User: The target is peptide deformylase from Bacteria candidate phyla.

Target sequence: MNQTWTILTDPNPELRKRSRDVDVAIIHTPEFQKFADDFAAFMVSSDGVGLAAPQIGRMERIIAVQEREKVVIYLNPEIVKSSSTMQTGEEGCLSVPGKFGMVERHKRIRVRAVDRHGREVEFDASGFPAVVFQHEIDHLNGVLFTDKVKEYTRGESNVKV

Starting binder: MSDVKLSPEEEERLRLRAALLEVRQEYLKEQGLPEYMWGFFSEKEQPEEVRRRARERFAERNR

Here is the predicted structure of the unmutated complex.
């Protein structure tokens, strides 16, 4: 119910590990279903539009993404196609507090994943949703947006430190 | 059929944030700014026009 995790922050080395694939057989356990609900709620309370499980120390390929007025959980997400057209915008990250920067991402992507009910899903994402998926999937590979930043920008009150 | 179990407060927070993200996207385009700016998700850091428009959109959807 009221799960209180700590967001791991750079330079914590756990953030640099590749997360393990999830055995989809665990999806049907009440323990996993509770985790999925708690993880989604934690993303909301942390003001994230996305969250990757390694950010709370769970080294499995699980992400949560806000989609309109809902939170959706994806397991083993993978980008299977990317546009040649790119987009650039400011990114920030709960795991890199006080830093924001301009990052170049694919404008359109195709994502394949498993939903929390064990069903395979495949869909296109573009614009900001595509940025979120690319950002969160990078976390599963130990990649932070700071690895891809072209130019840092001013962020919130903690910009200089 | 709800996919994720959230409290009523968390659901309302998501609905307001959805409206905020939409209005912010429109505002950034109107201002000639990058199509997305991650650091502008806190409501209190948004321009008053964005906050006002987002609250109006939220209210219309939740009537």

All structures and changes in binding here are computed, not measured. Does the A18R mutant show enhanced affinity over the starting design?

Advisor: No, predicted affinity is diminished. Binder A18, on the first helix, rests against target R68 and E69. Arginine keeps both contacts but brings its positive charge close to R68, so repulsion is a likely cause.

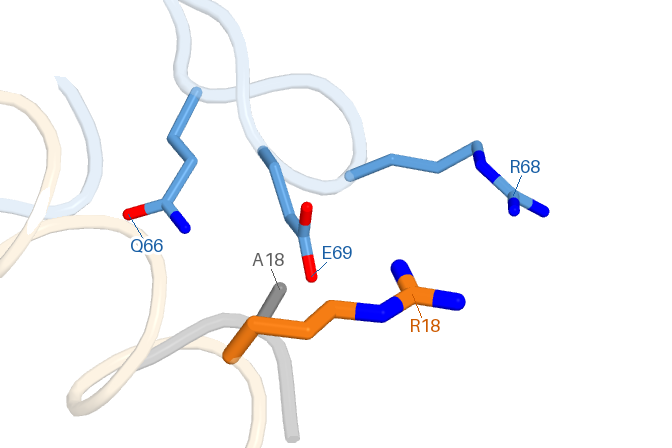
A18R beside target Q66, R68 and E69, with the old side chain gray, the new one orange and target residues blue. Here and below, any dashes link polar atoms that lie close in one sampled model; the description keeps to bonds found in a majority of the models.

User: What's the verdict on Y36L?

Advisor: Neutral, with predicted binding about unchanged. This loop tyrosine lies against target Q87, G89, E90, F128 and V131, while leucine retains only E90. The backbone hydrogen bond with E90 passes to binder M37, which may compensate.

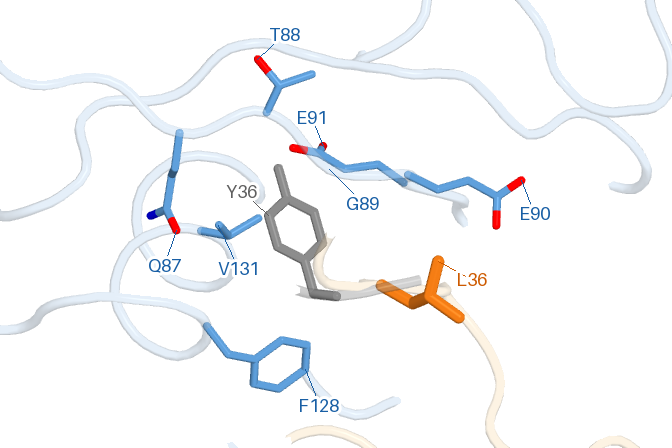
Y36L with target Q87, G89, E90, F128 and V131.

User: Is M37R harmful or helpful to the complex?

Advisor: Neither, as modelled. The loop methionine only grazes target E90, whereas arginine forms a salt bridge with it. Binder D3 meanwhile loses its packing on target R116 and its hydrogen bond to H117, possibly cancelling the gain.

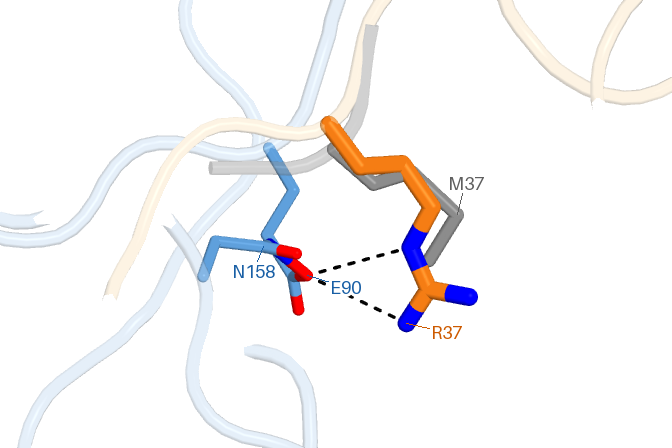
M37R with target E90 and N158.

User: Does Y36F bind more tightly than the baseline?

Advisor: No, computed affinity is comparable. Without the hydroxyl, the ring merely brushes target E90 and F128, and the backbone bond to E90 disappears. The contacts don't explain why this costs so little.

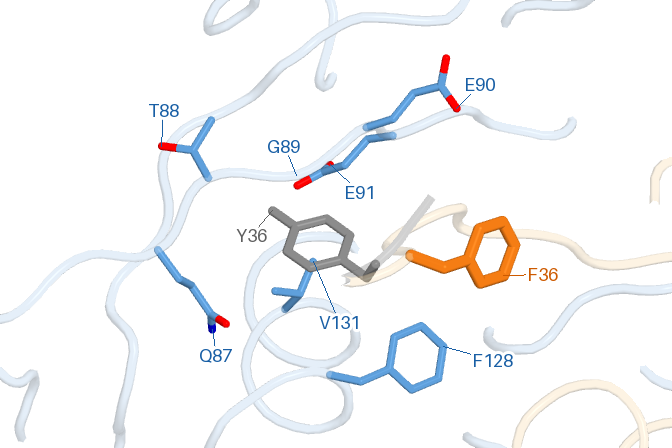
Y36F with target E90, F128 and V131.

User: What's the verdict on V4T?

Advisor: Neutral in the prediction. Like valine, threonine in this N-terminal loop touches target A40, and it adds hydrogen bonds to R116 and the V71 backbone. Binder D3 loses its hold on R116, so the exchange may be even.

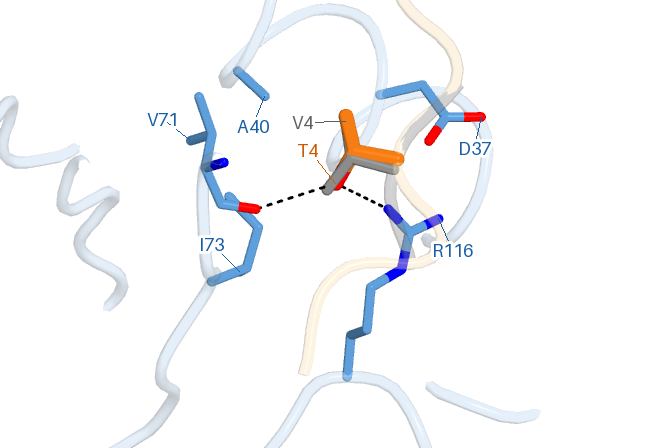
V4T with target A40, V71 and R116.

User: Is S42P harmful or helpful?

Advisor: Helpful, the prediction says, and this mutant becomes the baseline. Serine has no stable partner, but proline nestles against the target loop of D47, G48 and V49, and binder W38 gains a backbone hydrogen bond to target E90. The proline ring probably supplies nonpolar contact while stiffening the binder's own loop.

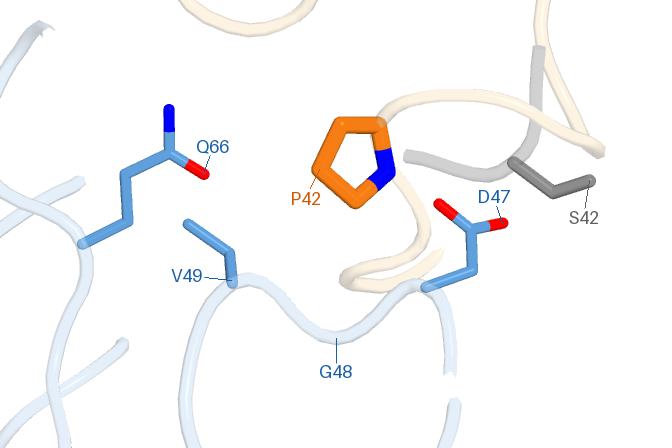
S42P with target D47, G48 and V49, the old binder superimposed on the new pose.

User: Does R17V+E43D improve on that baseline's affinity?

Advisor: No, modelled affinity falls. From the helix, binder R17 forms a salt bridge with target D47 and hydrogen bonds to the V44 and G48 backbones, while valine reaches only Q66. At binder loop position 43, aspartate loses glutamate's packing and backbone bond to D47 but stays near its negative charge. Either mutation could be responsible.

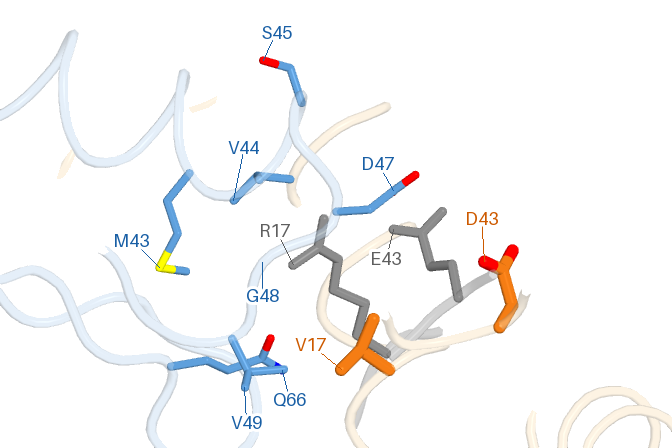
R17V+E43D with target V44, D47, G48 and Q66.

User: What's the verdict on E10D+L21I?

Advisor: Unfavourable, with much weaker predicted binding. Both sit on the first helix. Aspartate trades contact with target A41 for V44 and a hydrogen bond to N2, and isoleucine settles against target F128, which leucine hardly reaches. Binder L6 loses target A40, and binder Y36 loses G89, but these shifts don't clearly explain so large a drop.

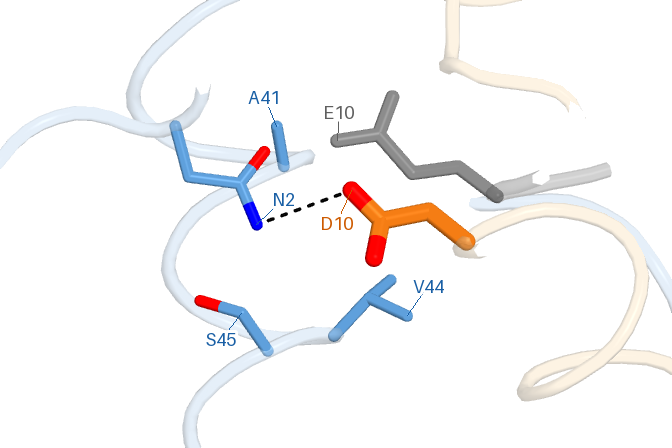
E10D with target N2, A41 and V44.

User: Does M37K harm or help the complex?

Advisor: It is predicted to harm it. In this baseline, methionine lies against target E90 and M102. Lysine gives up that packing for a salt bridge with E90, and binder Y36 loses its backbone bond to E90. As with arginine earlier, a charge pair here seems to bring no net benefit.

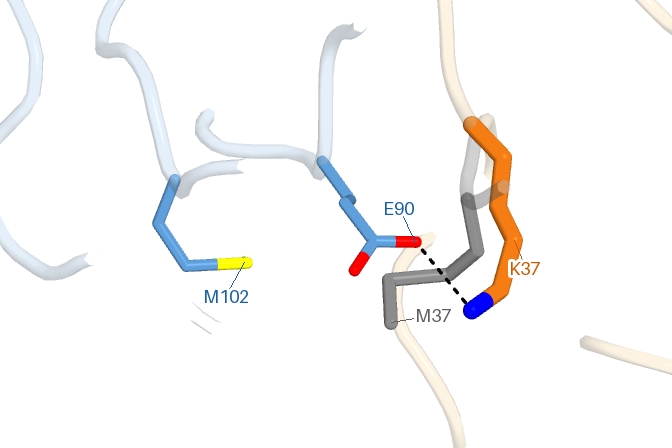
M37K with target E90 and M102.

User: Does the R15E+E35K mutant show enhanced affinity?

Advisor: No, predicted affinity is greatly diminished, and no reliable placement emerges for the mutant. In the baseline, the binder's helical R15 leans on target E69, and its loop residue E35 skims Q87, K107 and G127. Each reversal could put like charges together, though their effects can't be separated.

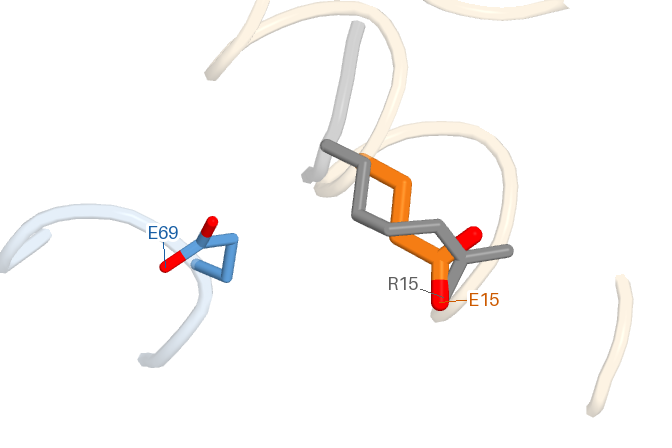
R15E with target E69.

User: What's the verdict on M1Q+L14V?

Advisor: Favourable: predicted binding improves, and both mutations join S42P in the baseline. Glutamine at the N-terminus loses methionine's backbone bond to target K70. On the helix, valine keeps leucine's contacts with target V44, E69 and K70, gives up V71, and bonds to Q66 through its backbone. Binder V4 now reaches target V71, and binder F41 reaches D47. A smaller side chain may let the helix sit better, but neither mutation appears alone.

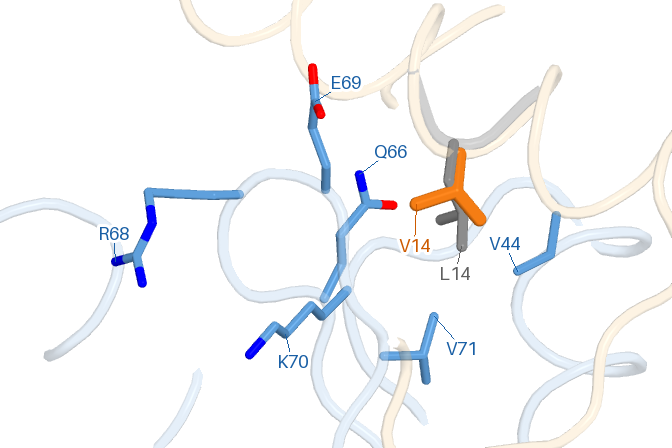
L14V with target V44, Q66, E69, K70 and V71.

User: Is E35K+K44E harmful or helpful?

Advisor: Very harmful, as computed. In the current baseline, binder E35 pairs with target K107, and binder K44 makes a backbone hydrogen bond to target D47. Both loop interactions vanish and the binder shifts. Each new charge matches that of its former partner, which plausibly contributes.

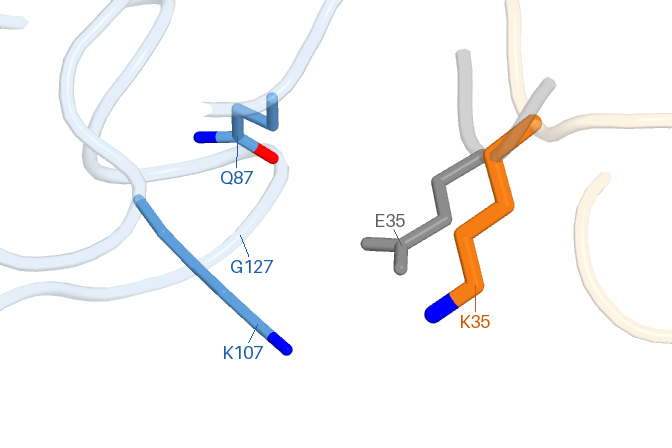
E35K with target Q87, K107 and G127.

User: Does D3Q+W38Q bind better than the baseline?

Advisor: No, it is expected to bind far more weakly. Q3 keeps the backbone bond to target R116 and adds contact with K70, but Q38 loses tryptophan's backbone bond to target E90. The binder moves, breaking the links from its E35 to target K107 and from its Y36 to the G89 backbone. Tryptophan may support this loop's shape, although D3Q could share the blame.

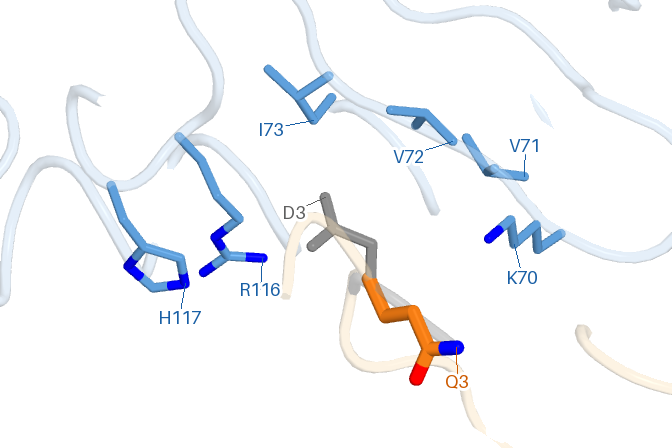
D3Q with target K70, R116 and H117.

User: What's the verdict on V14Y?

Advisor: Unfavourable, with a large predicted loss. Tyrosine keeps valine's packing partners and adds target V71, but drops the backbone bond to Q66. Binder K5, L6 and R17 also lose links to target D37, A41 and V44, respectively. The ring is probably too bulky for the helix to stay properly seated.

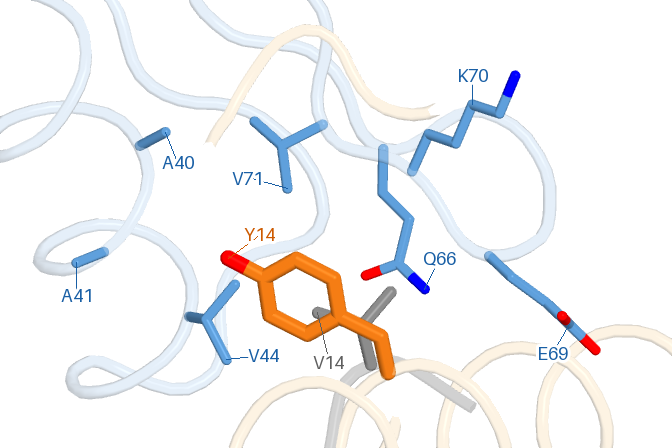
V14Y with target V44, Q66, E69, K70 and V71.

User: Is E10V harmful or helpful?

Advisor: Roughly neutral, by prediction. This helical glutamate scarcely touches target N2 and A41. Valine adds nonpolar contact with target V44, apparently too little to matter, so the baseline stays.

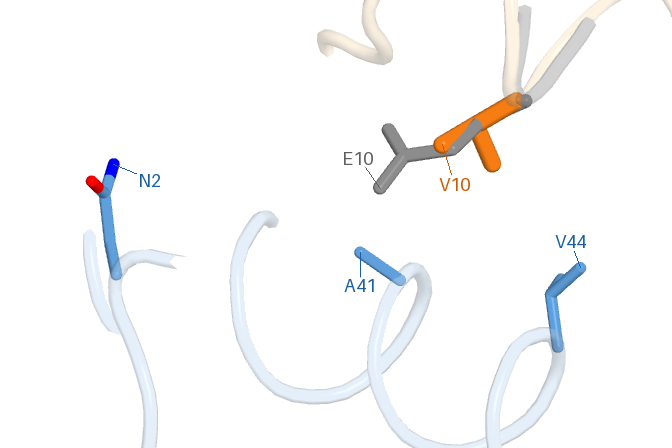
E10V with target N2, A41 and V44.

User: Does K44R show enhanced affinity?

Advisor: No, it is modelled as comparable. Arginine keeps lysine's backbone bond to target D47, adding a salt bridge there and a hydrogen bond to the S46 backbone. Such polar contacts compete with water, which may limit their value.

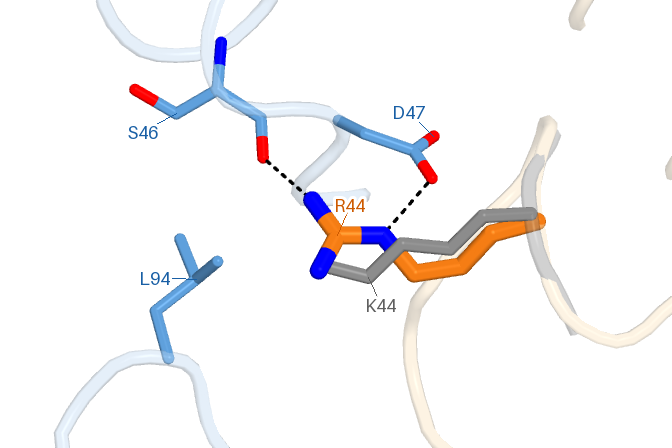
K44R with target S46 and D47.

User: What's the verdict on L21R?

Advisor: Unfavourable, with predicted binding sharply weaker. Leucine sits just at the edge of target V49 and F128. Arginine presses against F128, while binder R17 loses its hold on target V44 and binder V14 loses K70. A long, charged side chain probably fits this nonpolar spot poorly and disturbs the helix.

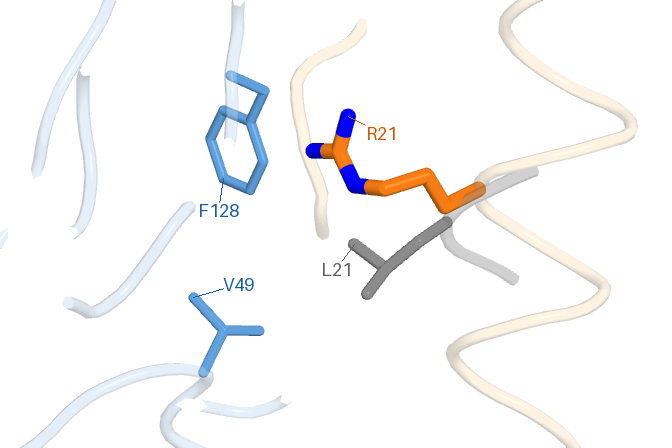
L21R with target V49 and F128.

User: Is V14M+A18D harmful or helpful?

Advisor: Strongly harmful in the prediction. Methionine adds packing on target Q66 and V71 but loses the backbone bond to Q66. Aspartate hydrogen bonds to target Q66 and the E69 backbone, yet sits close to E69's negative charge. Crowding and repulsion are both plausible.

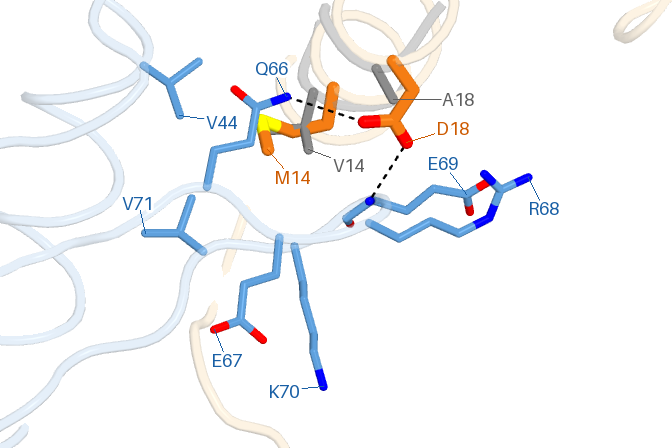
V14M+A18D with target V44, Q66, E69 and V71.

User: Which design comes out best overall?

Advisor: The one carrying M1Q+L14V+S42P, which is predicted to bind far better than the start, with a confidently modelled interface.

Its sequence is: QSDVKLSPEEEERVRLRAALLEVRQEYLKEQGLPEYMWGFFPEKEQPEEVRRRARERFAERNR

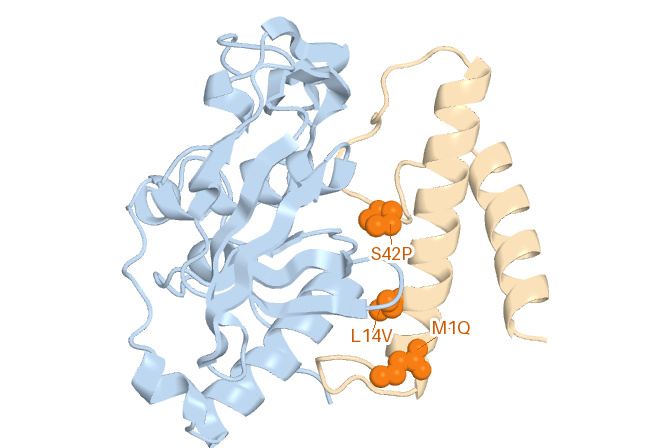
The whole final complex, with the target pale blue, the binder pale orange and the side chains that differ from the start as orange spheres.

User: What does this target want from a binder?

Advisor: The predictions favor a closely fitted helix and a well-shaped loop. On the binder's helix, that means a compact hydrophobic residue at 14 against target V44, E69 and K70, arginine at 17 bonding to Q66 and the V44 and G48 backbones, alanine at 18, and leucine at 21.

In the binder's loop, they favor proline at 42 against target D47 through V49, methionine at 37 near M102, and backbone bonds to target E90. Binder F40 lies among target V49, F128, V131, V132 and H135, and binder F41 against C93, L94 and F100, though neither is varied. Binder E35, R15, W38 and K44 look worth keeping, but the evidence comes from double mutants. Y36 makes broad contact, yet tolerates leucine or phenylalanine in the starting design.

The predictions argue against bulk at binder position 14, arginine at 18 or 21, and charges matching nearby target residues. They also give little reason to chase extra salt bridges, since those added at 37 and 44 bring no computed gain.